Substitutions in a minibinder against killer suppression protein HigA

The target was killer suppression protein HigA from Shewanella.

Target sequence: MEISFSSKELRVICEQQCEADRQLGESVARVLRARLTDLFAVERYDDMPLGNVRIAFIDSEECITIDIKDGVVMCLISGHMNTPRTLAKTIDWAKVSRLKLVYIGTNL

Starting binder sequence: LPSVRDLSKKTRLIFRDFALKFSEANGILPMQPEPEGATEEEIENWMTIMSDFLAFMKKRGLSNDDQ

The predicted pose of the binder on its target:
């Protein structure tokens, strides 16, 4: 899948090991990079091998939530300009091939 | 350089494996696609990272040597 970022700060954390280590610690940052590379390799969100990948709602928006480590999660929304939807108006995640990372943290 | 969207599944798995190795060696995880809303400098920096990454993959053998 293809990954975009809601901010430059999030992209820098994902790209740069020194910034990820500083923000998250080395152990969590290593797992974050493993999750990102797994996301790159899979065709669909539910093909993820690890991370207890699930759909959740944040502010009435469907998102993909992925566990990293030590209670740290990553949250992604659809990265499509026109997000595929079912007849029930929910996101048709089977047709989603682009995600946008919007959050890394403990959610609390 | 081709975007990730134009890559086959097999090529994505190869990219993944080399991206982790490159990150361990260089402290930078090569990311696709190019940054959106980026300045010309940010795009040029990303192109340099991707060029270095592609050279890294080529040097470490996409050839048939001892894989």
């Amino acid at each position: 899948m293809e990954i975009s970022f809601s901010s430059k700060e999030l992209r820098v954390i994902c790209e740069q090991q020194c910034e990820a280590d500083r923000q998250l610690g080395e152990s969590v940052a290593r797992v974050l990079r493993a999750r990102l590379t797994d996301l790159f390799a899979v065709e669909r969100y539910d093909d993820m091998p690890l991370g207890n990948v699930r759909i959740a709602f944040i502010d009435s928006e469907e998102c993909i939530t992925i566990d990293i480590k030590d209670g740290v999660v990553m949250c992604l929304i659809s990265g499509h300009m026109n997000t595929p939807r079912t007849l029930a108006k929910t996101i048709d995640w089977a047709k989603v091939s682009r995600l946008k990372l919007v959050y890394i943290g403990t959610n609390l | 350089l081709p975007s990730v969207r134009d890559l086959s599944k097999k090529t994505r798995l190869i990219f993944r494996d080399f991206a982790l190795k490159f990150s361990e060696a260089n402290g930078i995880l090569p990311m696709q696609p190019e940054p959106e809303g980026a300045t010309e400098e940010e795009i040029e920096n990303w192109m340099t990272i991707m060029s270095d990454f592609l050279a890294f993959m080529k040097k470490r053998g996409l050839s048939n040597d001892d894989q």

Every structure described here, and every gain or loss in binding, was computed rather than measured.

1. With p.Leu13Ile in the binder, predicted engagement of the target waned sharply. Leu13, in the first helix, had made no lasting target contact, yet the variant could not be placed reliably. Isoleucine branches close to the backbone and suits helices less well, but the contacts offered no explanation. The starting design remained the baseline.

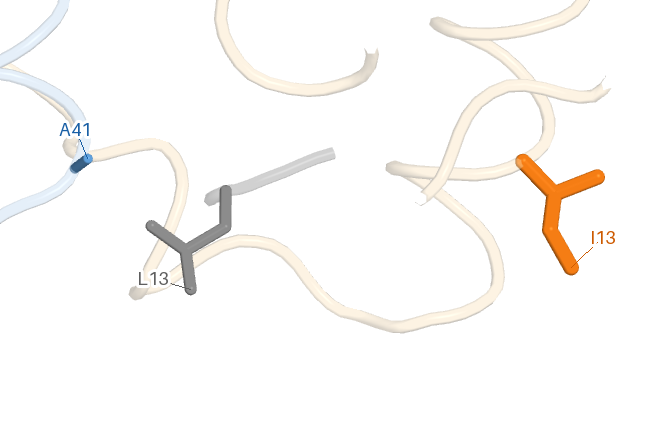
Binder p.Leu13Ile near target Ala41, overlaid on the baseline pose, with the old side chain gray, the new one orange and target residues blue. Each close-up shows one of several predicted models, with close polar atoms joined by dashes; the text follows the consensus of the predictions, so the two can differ.

2. The p.Val4Tyr design was predicted to bind far more loosely than the baseline. Val4, in the binder's N-terminal loop, had rested against target Phe40, whereas tyrosine gave no dependable binding mode. Its large, hydroxyl-bearing ring may have fitted poorly where a compact aliphatic group had sat.

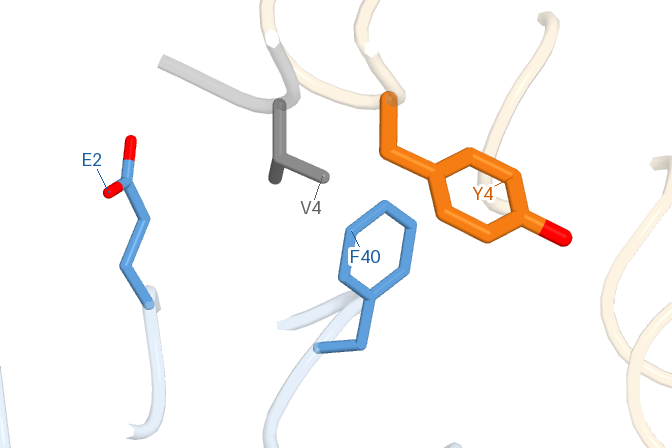
Overlay of p.Val4Tyr beside target Glu2 and Phe40.

3. For p.Arg12Tyr, predicted binding went down. Arg12, in the binder's first helix, had lain against target Ala41, and the variant's position on the target was uncertain. A rigid ring perhaps could not follow this surface as arginine's flexible chain had.

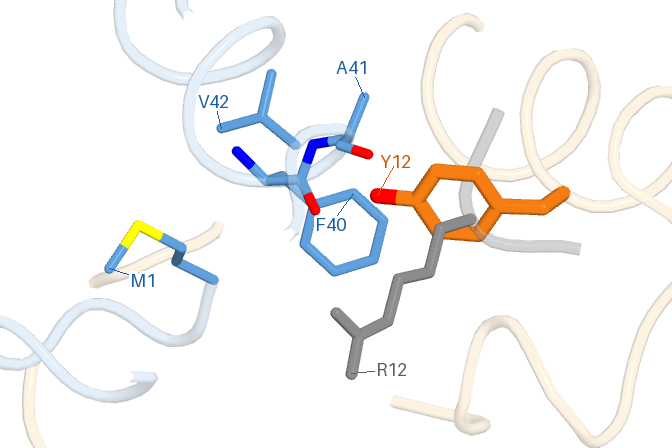
Overlay of p.Arg12Tyr near target Met1, Phe40, Ala41 and Val42.

4. When p.Arg16Trp, p.Ile28Lys and p.Leu29Lys were modeled together, the complex was greatly destabilized, with no clear arrangement remaining. Binder helix residue Arg16 had touched target Thr37 and Ala41, while loop residue Ile28 only grazed target Glu15. Binder Leu29 had formed a backbone hydrogen bond with Glu15 and packed against target Glu15, Arg33, Leu36 and Thr37. Lysine near Arg33 was plausibly unfavorable, although no single substitution could be blamed.

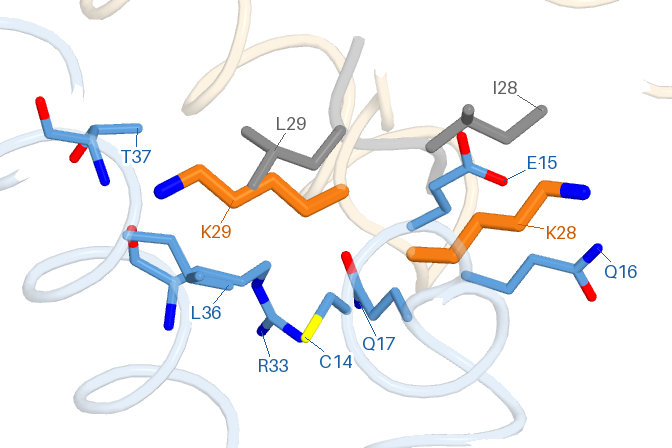
Overlay of p.Ile28Lys and p.Leu29Lys near target Glu15, Arg33, Leu36 and Thr37.

5. The predicted grip of the design combining p.Leu13Met, p.Pro33Gln and p.Pro35Gln was much looser than before. In the binder's long loop, Pro33 had brushed target Ile3 and Arg11, and Pro35 had leaned on Arg11. The variant lacked a well-defined pose. Removing two prolines may have made the loop too flexible, but the change at helix position 13 could also have contributed.

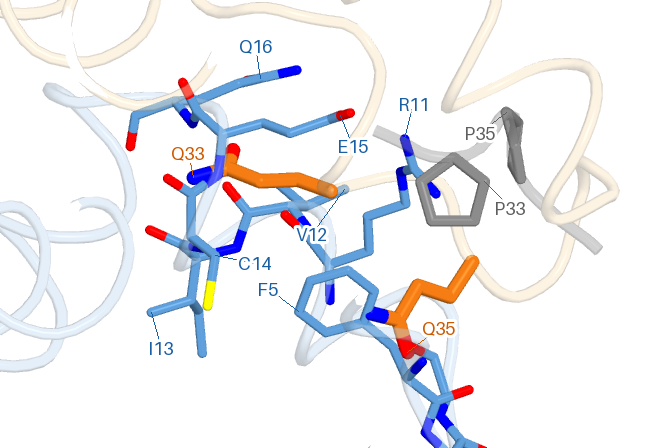
Overlay of p.Pro33Gln and p.Pro35Gln near target Phe5, Arg11 and Glu15.

6. Predicted engagement fell steeply with p.Glu34Gln. Binder loop residue Glu34 had made only marginal contact with target Arg11, yet the variant had no trustworthy placement. Because glutamine keeps the shape of glutamate while removing its charge, the result suggested that attraction to the arginine mattered.

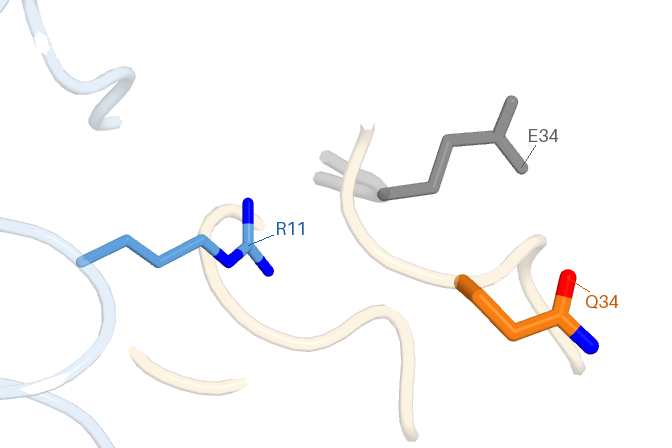
Overlay of p.Glu34Gln beside target Arg11.

7. The combination of p.Leu29Tyr, p.Pro33Phe and p.Glu42Trp probably bound more loosely than the baseline, according to the prediction. Aromatic rings replaced the binder's well-packed Leu29, its lightly touching Pro33 and its second-helix Glu42, which had formed a salt bridge with target Lys8. The resulting pose was doubtful, and the effects of added bulk and lost charge could not be separated.

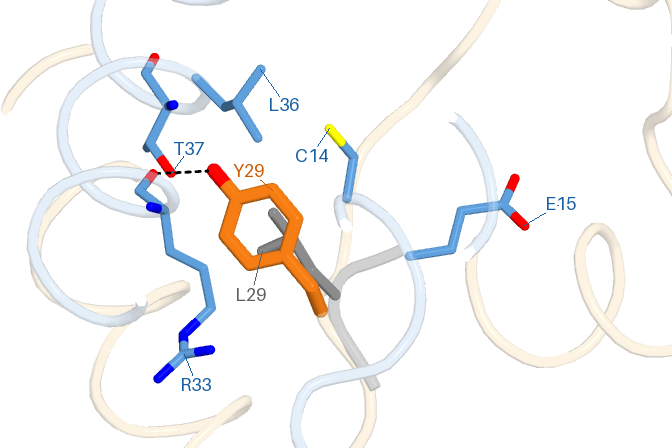
The p.Leu29Tyr substitution near target Glu15, Arg33, Leu36 and Thr37.

8. With p.Arg5Lys, p.Phe15Ile and p.Leu29Gln, computed binding dropped a long way, and no convincing complex emerged. Lysine retained the positive charge that binder Arg5 had held near target Arg98. The other substitutions removed the binder's Phe15 ring from target Phe40 and put a polar amide where Leu29 had met target Leu36. Poorer hydrophobic packing was a reasonable, though unproven, cause.

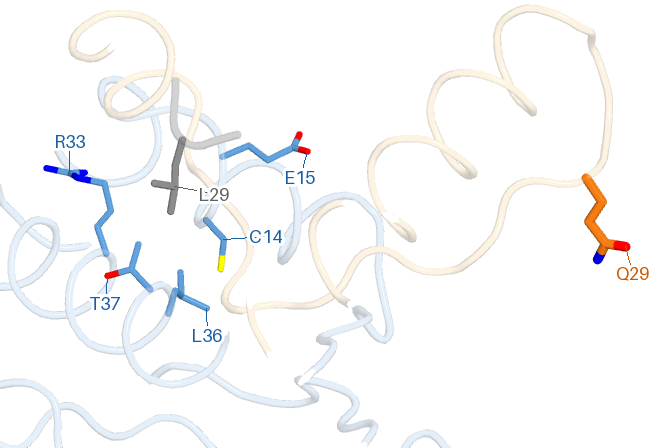
Overlay of p.Leu29Gln near target Glu15, Arg33, Leu36 and Thr37.

9. When p.Val4Ile was modeled, the complex was strongly stabilized. Like valine, isoleucine packed against target Phe40, and its extra carbon presumably improved the fit without the bulk of tyrosine. Binder Ser3 gained a hydrogen bond to target Glu2, binder Met31 gained a backbone hydrogen bond with target Arg11, and binder Leu29 reached Phe40. Leu29 left target Thr37, and binder Glu42 lost its salt bridge to target Lys8. This design became the baseline.

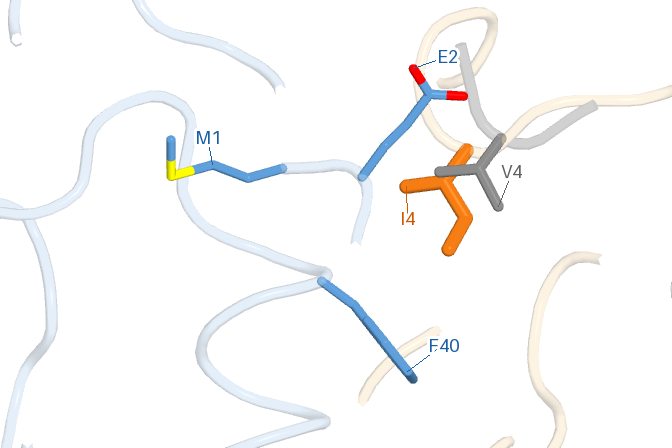
The p.Val4Ile substitution beside target Met1, Glu2 and Phe40.

10. The p.Glu34Tyr design had a far weaker predicted hold on the target. In the new baseline, binder Glu34 packed against target Ser4, hydrogen-bonded to the backbone of target Phe5 and formed a salt bridge with target Arg11. Tyrosine left the binding mode unresolved, consistent with a site that needed a carboxylate.

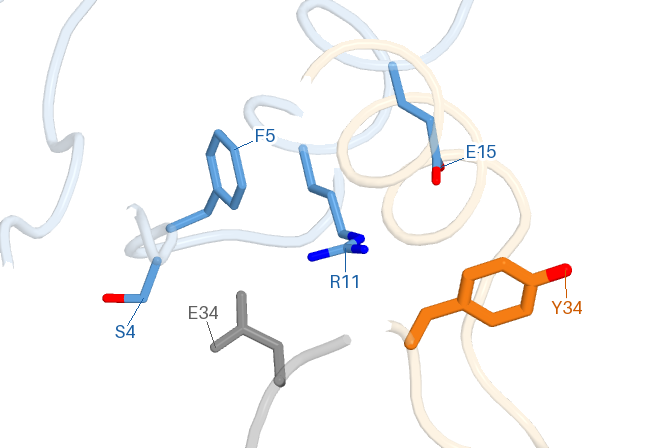
Overlay of p.Glu34Tyr near target Ser4, Phe5, Arg11 and Glu15.

11. Predicted engagement by the p.Glu34Leu variant diminished greatly. Leucine made only glancing contact with target Arg11 and kept none of glutamate's polar bonds. Hydrogen bonds from binder Met31 to Arg11 and from binder Gln32 to target Glu2 also disappeared, suggesting that Glu34 had helped to position the neighboring loop.

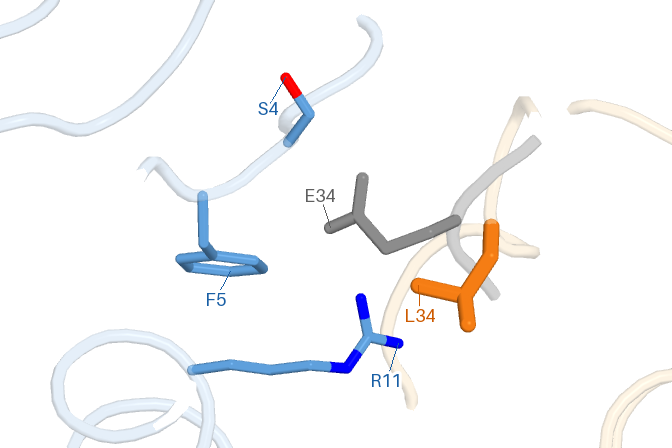
The p.Glu34Leu substitution beside target Ser4, Phe5 and Arg11.

12. A design carrying p.Ser23Asp, p.Met31Ile and p.Glu34Met was expected to bind much more loosely than the baseline. Binder Ser23, in the first helix, had skimmed target Gln17 and Arg33. Binder Met31 had nestled against target Phe5, Glu15 and Phe40, a reach that the shorter isoleucine might not match. The variant could not be positioned with any certainty. Losing the Glu34 charge may have sufficed, given the single substitutions there.

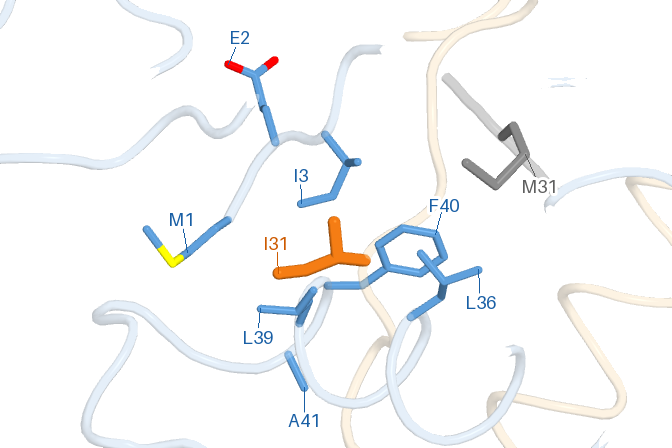
Overlay of p.Met31Ile near target Ile3, Leu36, Leu39 and Phe40.

13. For p.Ile4Lys, predicted binding declined markedly. Lysine scarcely reached target Phe40, against which isoleucine had packed. Binder Phe15 also lost contact with that ring, and the hydrogen bonds from binder Ser3 to target Glu2 and binder Met31 to target Arg11 vanished. Together with valine and tyrosine, this pointed to a site preferring a medium-sized aliphatic side chain.

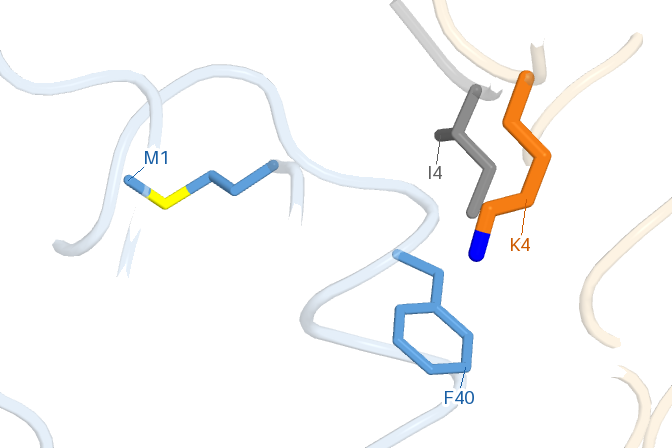
The p.Ile4Lys substitution beside target Met1 and Phe40.

14. Modeling p.Ala38Ser, p.Ile49Val and p.Arg60Asn together gave a much more stable complex. None of the original binder residues had touched the target consistently. Afterwards, loop residue Ser38 just brushed target Arg11, while positions 49 and 60 in the second helix still made no steady contact. Elsewhere, binder Ala19 gained packing against target Phe40 and binder Met31 against target Ile3. Binder Leu29 regained target Thr37 but lost its packing against target Glu15 and Phe40. The benefit was probably indirect and could not be assigned to one substitution. All three joined Ile4 in the baseline.

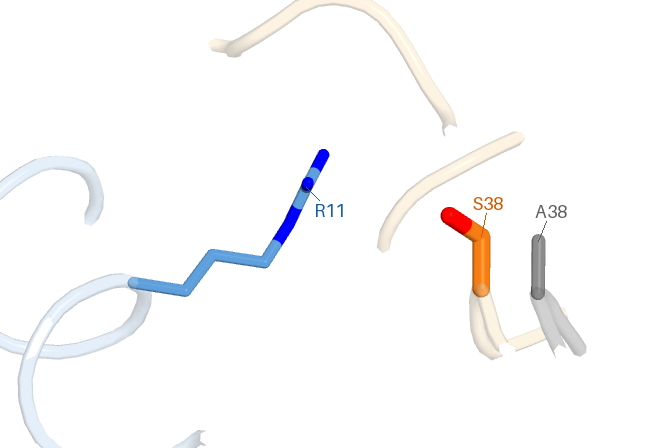
The p.Ala38Ser substitution beside target Arg11.

15. With p.Leu20Ile, p.Gly27Val and p.Leu29Thr, the predicted grip was far looser than before, and the pose became unreliable. Binder Leu20, in the first helix, had packed against target Arg33 and Thr37. In the binder loop, Gly27 and Leu29 had made backbone hydrogen bonds with the backbones of target Gln17 and Glu15, respectively. Branching beside the main chain might have disturbed this pairing, but the substitutions were not tested separately.

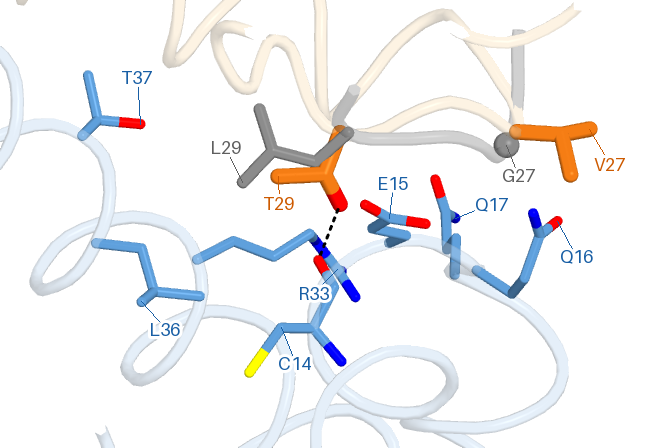
Overlay of p.Gly27Val and p.Leu29Thr near target Glu15, Gln17, Arg33 and Leu36.

16. Predicted engagement weakened greatly with p.Glu42Asp. In this baseline, binder Glu42 packed against target Arg11 and formed a salt bridge with it, despite lying near the like-charged target Glu15. Aspartate, one carbon shorter, hardly touched Arg11, so reach apparently mattered as well as charge. Binder Glu34 regained its hydrogen bond to the target Phe5 backbone. However, binder Ala19 left target Phe40, and binder Met31 lost its packing against target Ile3 and its backbone hydrogen bond with Glu15.

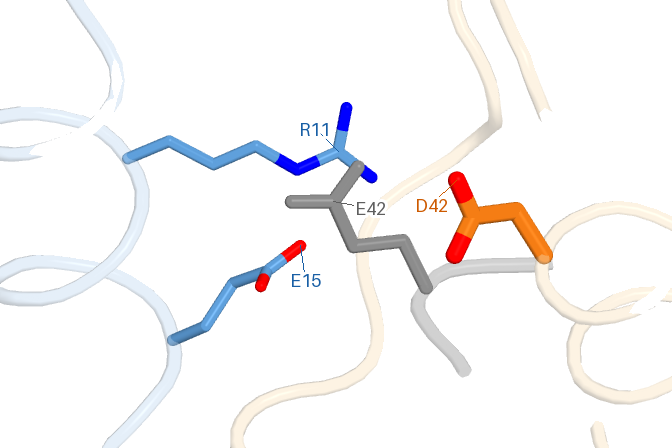
The p.Glu42Asp substitution beside target Arg11 and Glu15.

Design 14 was the best overall. It carried p.Val4Ile, p.Ala38Ser, p.Ile49Val and p.Arg60Asn, had a confidently modeled interface, and was predicted to bind far better than the starting design.

Final binder sequence: LPSIRDLSKKTRLIFRDFALKFSEANGILPMQPEPEGSTEEEIENWMTVMSDFLAFMKKNGLSNDDQ

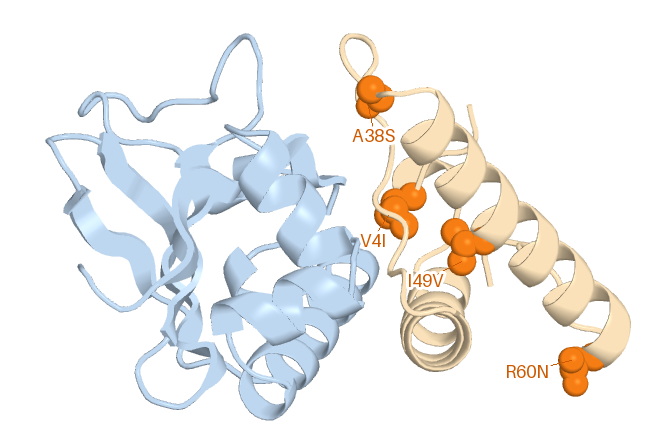
The whole final complex, with the target pale blue, the binder pale orange and side chains differing from the start shown as orange spheres.

The predictions favored a hydrophobic cluster around target Phe40, supplied by binder Ile4, Phe15, Ala19 and Met31. Position 4 did best with isoleucine and poorly with an aromatic or positively charged side chain. Target Arg11 favored glutamates at binder positions 34 and 42. Uncharged replacements were disfavored at 34, as was the shorter aspartate at 42.

Along the target helix bearing Arg33, Thr37 and Ala41, the models favored retaining binder Arg12, Arg16, Leu20 and Leu29, with Gly27 and Leu29 pairing through the backbone with target Gln17 and Glu15. Of these binder positions, only 12 was tested alone. Every design that introduced an aromatic ring or replaced Leu29 was predicted to bind less well. Positions without steady target contact also deserved care, since changes there shifted predicted binding substantially in both directions.